User: A tryptophan flanked by two lysines marks a strand of this Bacteroidota thiamine pyrophosphokinase.

The target sequence is MSLEGFNQENLGQLLEWSPTILVNEDVYETADSLGIKIDGIISSQVSVSMPLQPGTFVIHTENAPLEDALKYLAGEQYHSVNIITTSFHIKDYALFADHINLVILTPDKRIFPVKSGFSKWKVANEHIEILSEIRNIHSQGLAKETDHIYRTEKEGFYTLSFDQPFIFIAEDL

The starting 64-residue minibinder is MITPEELAKMTPEDVLRLVRDGYEVIPPAGGRQVRLRPRDRPRIEIEIRYDRNGRLRDFQIIDL

Folding the sequences together gives this model.
Amino acid sequence: MSLEGFNQENLGQLLEWSPTILVNEDVYETADSLGIKIDGIISSQVSVSMPLQPGTFVIHTENAPLEDALKYLAGEQYHSVNIITTSFHIKDYALFADHINLVILTPDKRIFPVKSGFSKWKVANEHIEILSEIRNIHSQGLAKETDHIYRTEKEGFYTLSFDQPFIFIAEDL
Amino acid sequence: MITPEELAKMTPEDVLRLVRDGYEVIPPAGGRQVRLRPRDRPRIEIEIRYDRNGRLRDFQIIDL
């Protein structure tokens, strides 16, 4: 169940450019069974009840802020962190967003924080979803489909600007 | 340094020529994604993604 939404193609993309792989505890056993090298596990419990791969570390979300743990990892030369999870909740990651290159990978989305003025080149007919609260968001190069969903109409650069220090956006995997 | 307009027109074969011509591949790389660093501009990174058919999907030029 935990990784049922991931197909072999999406998993290939996840493995391709992930220098540090963190998994939520509820997907650990499935990810391990697929042969994924797992660097760390995110747990809300003091101890993890399952055997872990050699060298897997544990991040406890109740006793230390996830931000502090990932910031420590950045100091230890972990510059980018991919987190594989079945669901995304902004509150779990918002304080971390300014400390390391963060990508959250769900079965169908790449989710990452961006600062105002973010720009990226994309082909036509790709969707961009705004996961943060909508406050004074302006776009260039995108057609608005809903308050939270935008689409590239033609290939080219798009730009997002907004008032928050950062927002979370999602692109298709 | 390659321009964004040039990047938008590049095939995977064109990217391989960049590696010969003064760009290095840096991790993570492989499969349908590559990250490049110009040897003479080490604070610049270029991330390029391709779709399943080898066609350019997106790219970003990152100034570190």
């Amino acid at each position: 169940m935990s990784l049922e939404g991931f197909n072999q193609e999406n998993l290939g993309q996840l493995l391709e450019w992930s220098p540090t792989i963190l998994v939520n505890e509820d997907v650990y056993e499935t990810a391990d069974s697929l042969g994924i090298k797992i660097d760390g596990i995110i747990s809300s419990q003091v101890s993890v009840s399952m055997p872990l791969q050699p060298g897997t570390f544990v991040i406890h979300t109740e006793n230390a802020p996830l931000e502090d743990a990932l910031k420590y990892l950045a100091g230890e030369q972990y510059h980018s962190v991919n987190i594989i999870t079945t669901s995304f909740h902004i509150k779990d990651y918002a304080l971390f967003a300014d400390h390391i290159n963060l990508v959250i990978l769900t079965p169908d989305k790449r989710i990452f924080p961006v600062k105002s003025g973010f720009s990226k080149w994309k082909v036509a007919n790709e969707h961009i979803e705004i996961l943060s609260e909508i406050r004074n968001i302006h776009s260039q190069g995108l057609a608005k489909e809903t308050d939270h969903i935008y689409r590239t109409e033609k290939e080219g650069f798009y730009t997002l600007s907004f008032d928050q220090p950062f927002i979370f956006i999602a692109e298709d995997l | 340094m390659i321009t964004p307009e040039e990047l938008a027109k590049m095939t995977p074969e064109d990217v391989l020529r960049l590696v010969r011509d003064g760009y290095e591949v840096i991790p993570p790389a492989g499969g349908r994604q590559v990250r490049l660093r110009p040897r003479d501009r080490p604070r610049i990174e270029i991330e390029i993604r391709y779709d399943r058919n080898g066609r350019l999907r997106d790219f970003q030029i990152i100034d570190l």

How do they meet?

Expert: The binder's fourth strand makes backbone hydrogen bonds to that tryptophan, target W121, and to target V123. All structures and binding effects here are computed predictions, not measurements.

User: What does Q60->V do in the binder's fourth strand?

Expert: It is predicted to be neutral. Glutamine grazes target F118, S119 and K120, while valine rests against F118 and K120 without evident gain. The starting design remains the current lead.

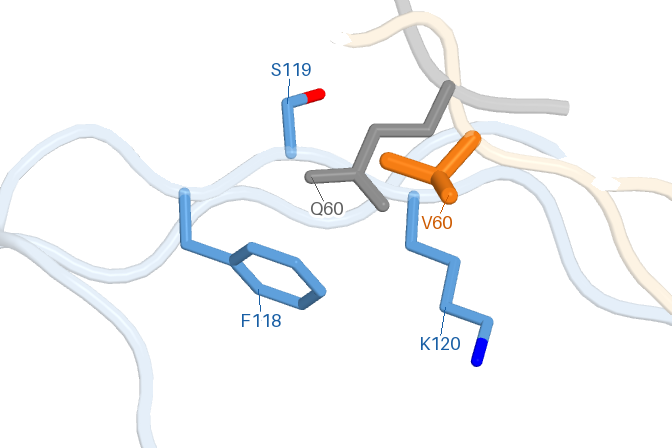
Q60->V beside target F118, S119 and K120, with the old side chain gray, the new orange and target residues blue. Each close-up shows one of several predicted models, with close polar atoms joined by dashes; the discussion ignores those that don't recur across predictions.

User: And P4->Q in the first helix, L56->F in a loop and F59->H in the fourth strand?

Expert: This mutant is predicted to bind far worse. The original residues cover target W121 and F157, whereas the mutant cannot be placed reliably. Disturbed hydrophobic packing is plausible, though no single replacement can be blamed.

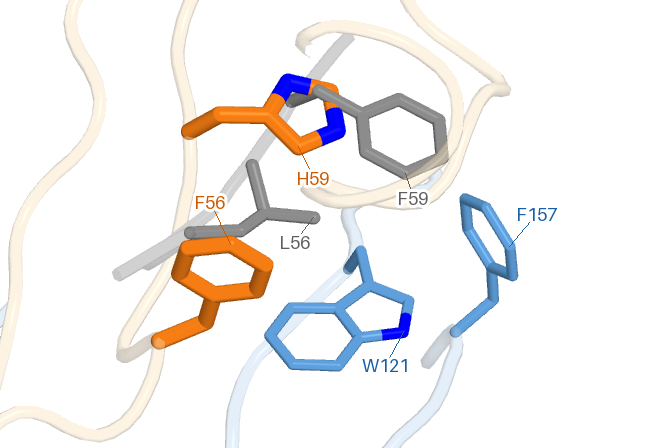
F59->H and L56->F with target W121 and F157.

User: What about R57->N in the fourth strand?

Expert: It is expected to hurt. Asparagine keeps the backbone bond to target V123 but loses arginine's salt bridge to E126 and hydrogen bonds to the D172 and L173 backbones. Those losses need not be the cause.

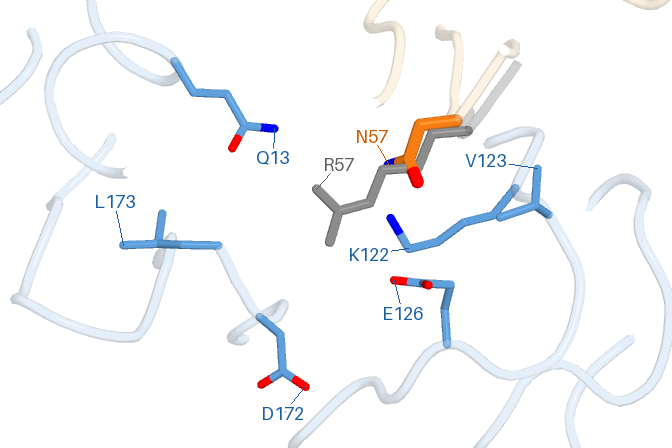
R57->N with target K122, V123, E126, D172 and L173.

User: E47->P with R49->Y, in the third strand?

Expert: The modelled interaction gets weaker. Tyrosine still lies against target R110 and removes a positive charge near R110 and K122, but proline loses glutamate's light touch on R110. Lacking a backbone NH, proline may also unsettle the strand.

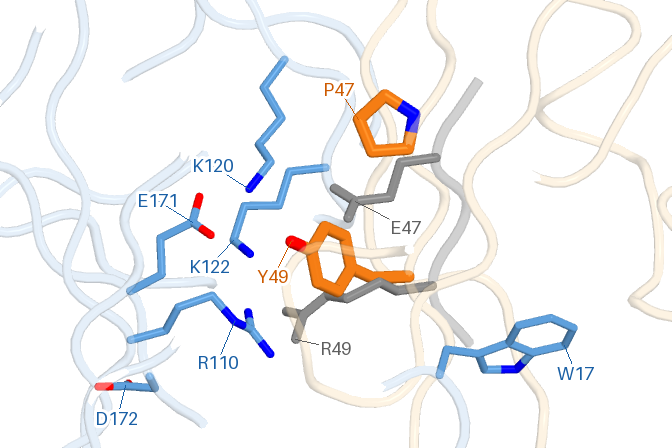
R49->Y and E47->P near target R110, K122 and E171.

User: Suppose R49->E comes with F59->M?

Expert: The pair is predicted to be deleterious. Arginine lay against target R110, and phenylalanine against W121 and F157. Glutamate might seem suited to this basic patch, but the mutant's placement is too uncertain to read new contacts.

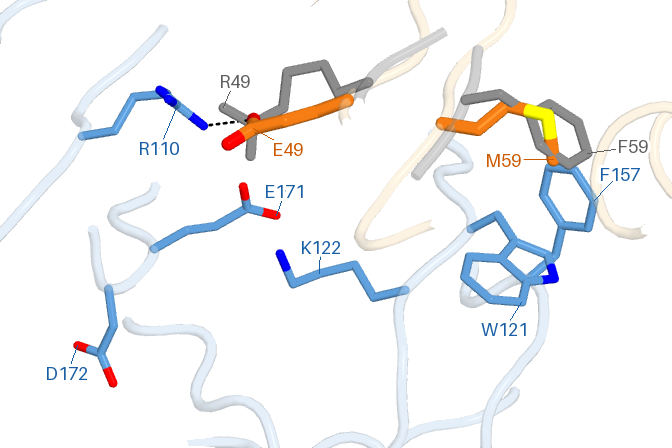
R49->E and F59->M near target R110, W121, K122 and F157.

User: How about V15->A in the second helix, with loop replacements G54->N and L56->V?

Expert: This mutant is predicted to bind better and becomes the current lead. Valine meets target W121 as leucine did, and the other two positions make no lasting contact before or after. The binder repositions, but these contacts don't explain the gain.

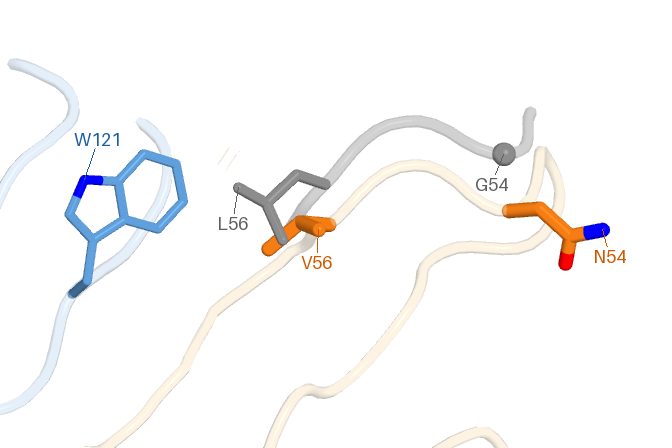
L56->V and G54->N with target W121.

User: What of G30->E and R32->P in a loop, plus R57->L?

Expert: Together they are predicted to impair binding. Glutamate adds contact with target V103 and a salt bridge to R110, while binder position 32 stays unengaged. Leucine retains only the backbone bond to target V123. Their separate effects are unresolved.

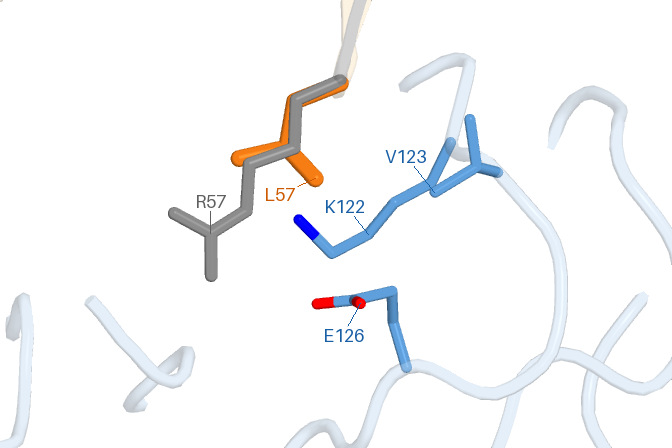
R57->L with target K122, V123 and E126, the old binder overlaid on the new pose.

User: And A29->S, in the same loop as G30?

Expert: It is expected to help, and is carried forward. Light contacts move from target P19 and N82 to W17 and S18. As the binder shifts, its P28 meets target P19 and its R49 pairs with target E171, while its E47 loses a salt bridge to target R110. The benefit may come from this resettling.

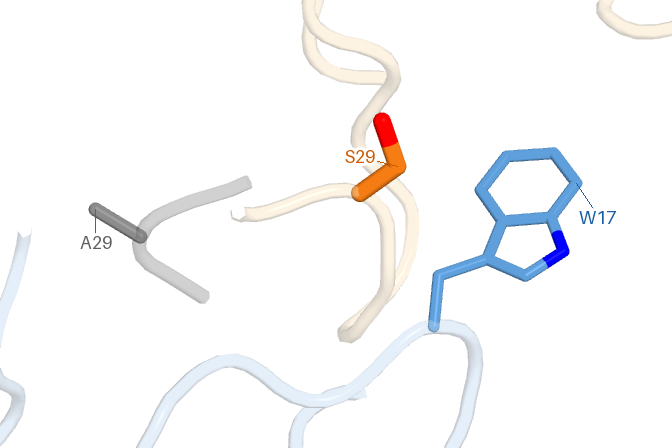
A29->S with target W17, the old binder overlaid on the new pose.

User: Does Y50->F in the third strand matter?

Expert: Predicted binding is essentially unchanged, so tyrosine stays. The pose moves, but neither ring consistently touches the target.

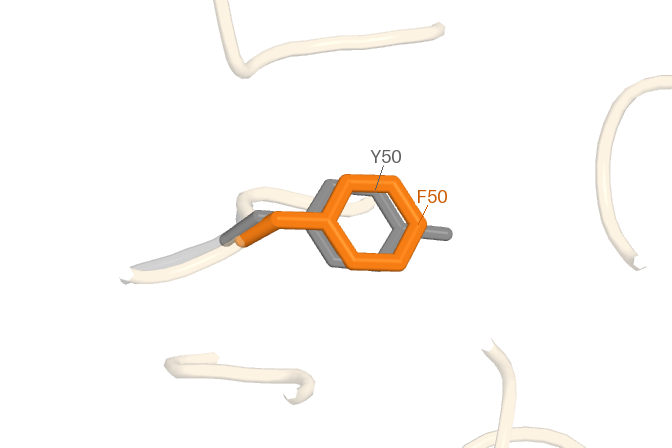
Y50->F, the old binder overlaid on the new pose.

User: What about G31->L in the loop and Q33->E in the second strand?

Expert: The modelled interaction gets stronger, making this the current lead. Leucine reaches target I21, a hydrophobic contact glycine lacked, while glutamate gives up glutamine's brush with R110. In the shifted pose, binder S29 gains a backbone hydrogen bond to target N82, and the recent P19 and E171 contacts go. Leucine may be responsible, but is not tested alone.

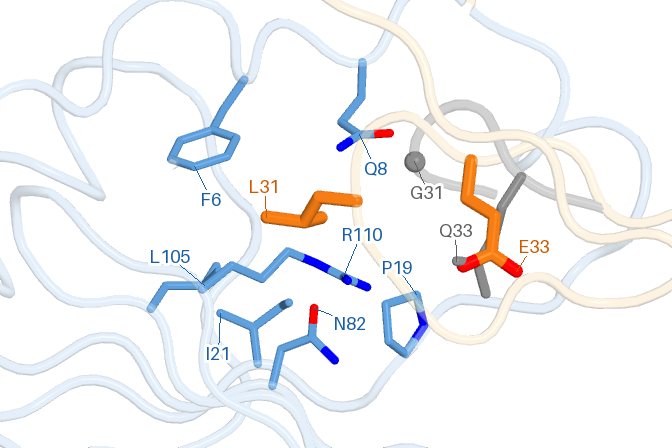
G31->L and Q33->E near target P19, I21, N82 and R110.

User: D58->Q, in the fourth strand?

Expert: This is predicted to bind worse. Aspartate forms salt bridges with target K120 and K122. Glutamine touches both and hydrogen-bonds to K122, suggesting the missing charge matters. The binder also shifts, losing its bond to target N82.

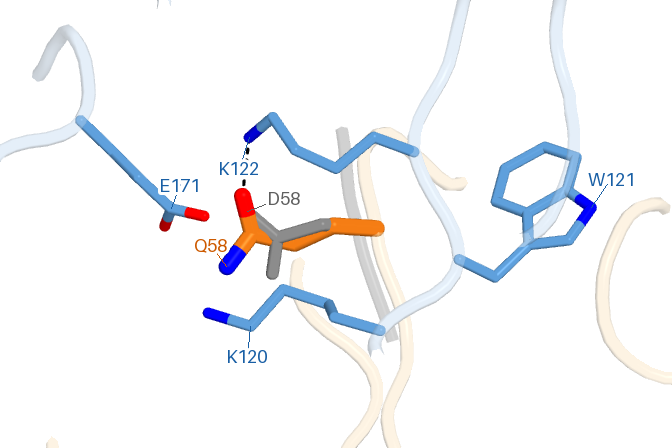
D58->Q with target K120, W121, K122 and E171.

User: How do V25->M in the first strand and R52->E in a loop fare?

Expert: They are predicted to be strongly deleterious. Position 25 trades target L15 for W17. Arginine's packing and hydrogen bond with target E4 vanish, and glutamate may repel that acidic residue. Binder L16 also leaves target L14 as the pose changes.

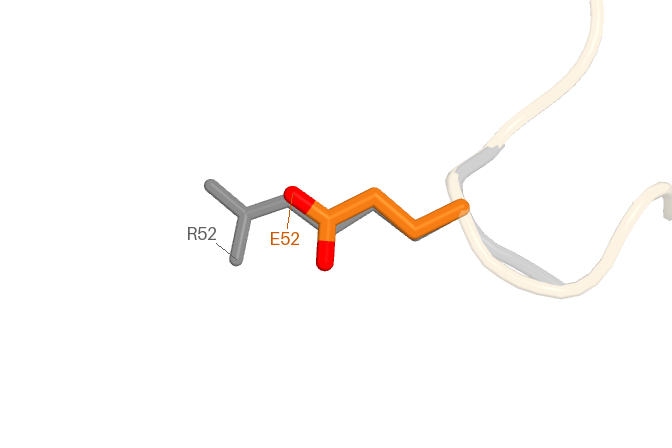
R52->E, the old binder overlaid on the new pose.

User: What happens with R57->G?

Expert: It is predicted to be neutral, and the current lead keeps arginine. Glycine preserves the backbone bond to target V123 while losing the E126, D172 and L173 contacts. Those seem dispensable here, perhaps offset by less repulsion from target K122, so asparagine's earlier penalty remains unexplained.

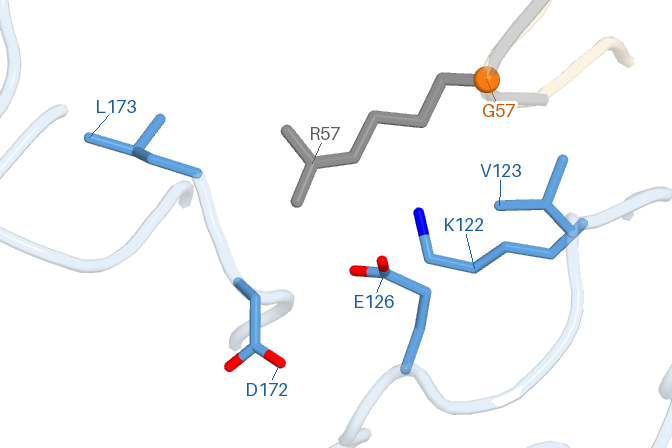
R57->G with target K122, V123, E126, D172 and L173.

User: And A8->L in the first helix?

Expert: That is expected to hurt. Both residues touch target W121, but the binder moves with leucine, regaining the salt bridge from its E47 to target R110. The space beside the tryptophan may suit a small side chain.

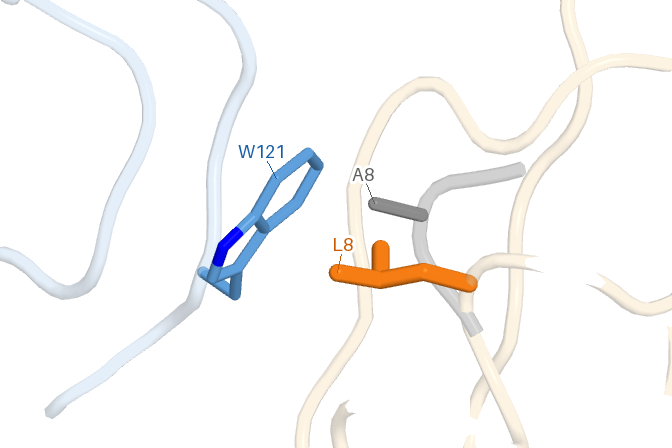
A8->L with target W121.

User: What about the loop replacements I26->V and R52->D?

Expert: The modelled interaction gets much weaker. Position 26 grazes target W17 instead of L15, aspartate loses target E4, and the shifted binder's L16 leaves target L14. An acid at position 52 is again suspect, though again not isolated.

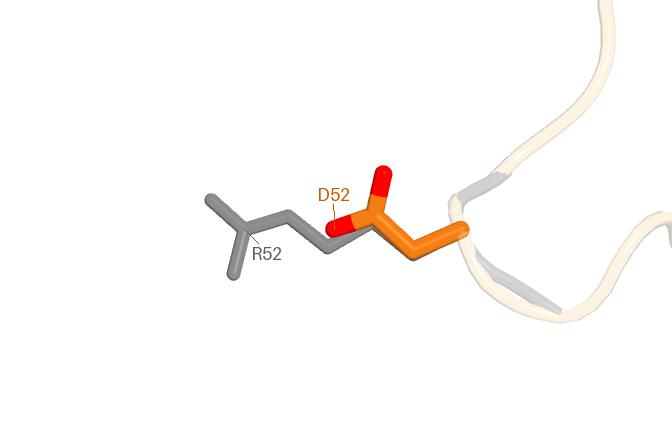
R52->D, the old binder overlaid on the new pose.

User: L16->G in the second helix, with R57->Y and Q60->M?

Expert: This mutant is predicted to bind far worse. Glycine abandons target L11 and L14, and the pose changes. Tyrosine swaps the salt bridge to target E126 for a hydrogen bond, while methionine touches K120 as well as F118. Lost hydrophobic packing and a more flexible helix could contribute.

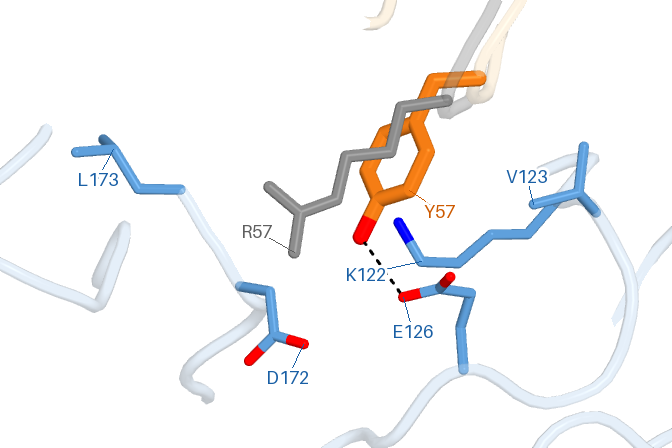
R57->Y with target K122, V123, E126, D172 and L173.

User: And R57->Y paired with D58->L?

Expert: They are predicted to impair binding severely. No dependable pose emerges, so new contacts are unknown. Neither replacement can form the former salt bridges to target E126, K120 and K122, and the result fits a need for charge at binder position 58.

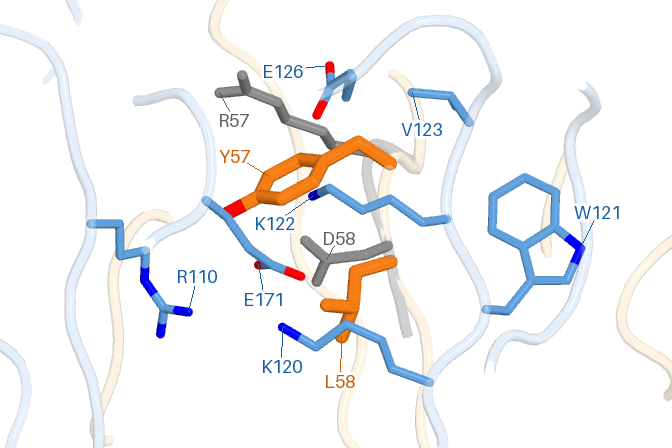
R57->Y and D58->L near target K120, K122 and E126, the mutant overlaid on the earlier pose.

User: What does L31->T with R57->Q do?

Expert: It is expected to hurt greatly. Position 31 moves from target I21 to N10 and L14, and glutamine hydrogen-bonds to target E126 without a salt bridge. Binder L16 loses target L14. The smaller, polar threonine may anchor the loop poorly.

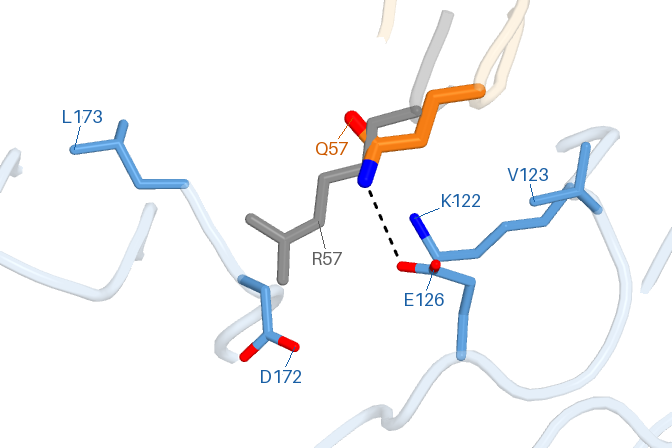
R57->Q with target K122, V123, E126, D172 and L173.

User: How about R57->K with F59->T?

Expert: Much worse binding is predicted. Both backbone bonds to the target strand survive, but lysine loses target E126 and D172, and threonine touches W121 without reaching F157. In the altered pose, binder V56 and L16 lose target W121 and L14, respectively. Threonine may be too small to span both aromatics.

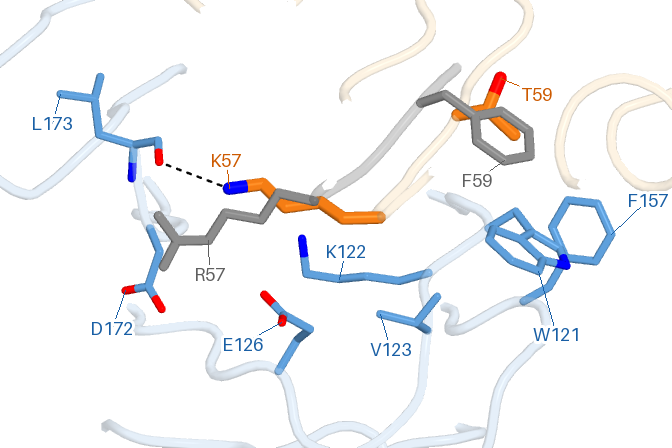
R57->K and F59->T near target W121, V123, E126 and F157.

User: Which design comes out best, and what does this target want?

Expert: The best carries V15->A, A29->S, G31->L, Q33->E, G54->N and L56->V. It is predicted to bind far better than the start, with a confidently modelled interface.

Its sequence is MITPEELAKMTPEDALRLVRDGYEVIPPSGLREVRLRPRDRPRIEIEIRYDRNNRVRDFQIIDL

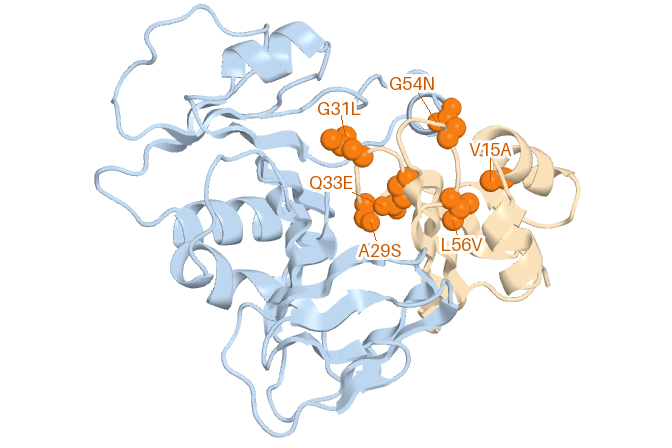
The final complex, with the target pale blue, the binder pale orange and changed side chains as orange spheres.

The predictions favor a binder strand paired with target W121 and V123, with phenylalanine at 59 spanning target W121 and F157 and an acid at 58 between the lysines. Compact binder A8 and V56 suit the tryptophan's surroundings. Elsewhere, they favor leucine at 16 against target L11 and L14, leucine at 31 against I21, serine at 29 near N82, and arginine at 52 beside E4.

They disfavor extra bulk at binder position 8 and loss of charge at 58. Acids at 52, glycine at 16 and polar residues at 31 or 59 also look risky, though only from combined replacements. Position 57 accepts arginine or glycine, so a side chain rich in contacts is not necessarily essential.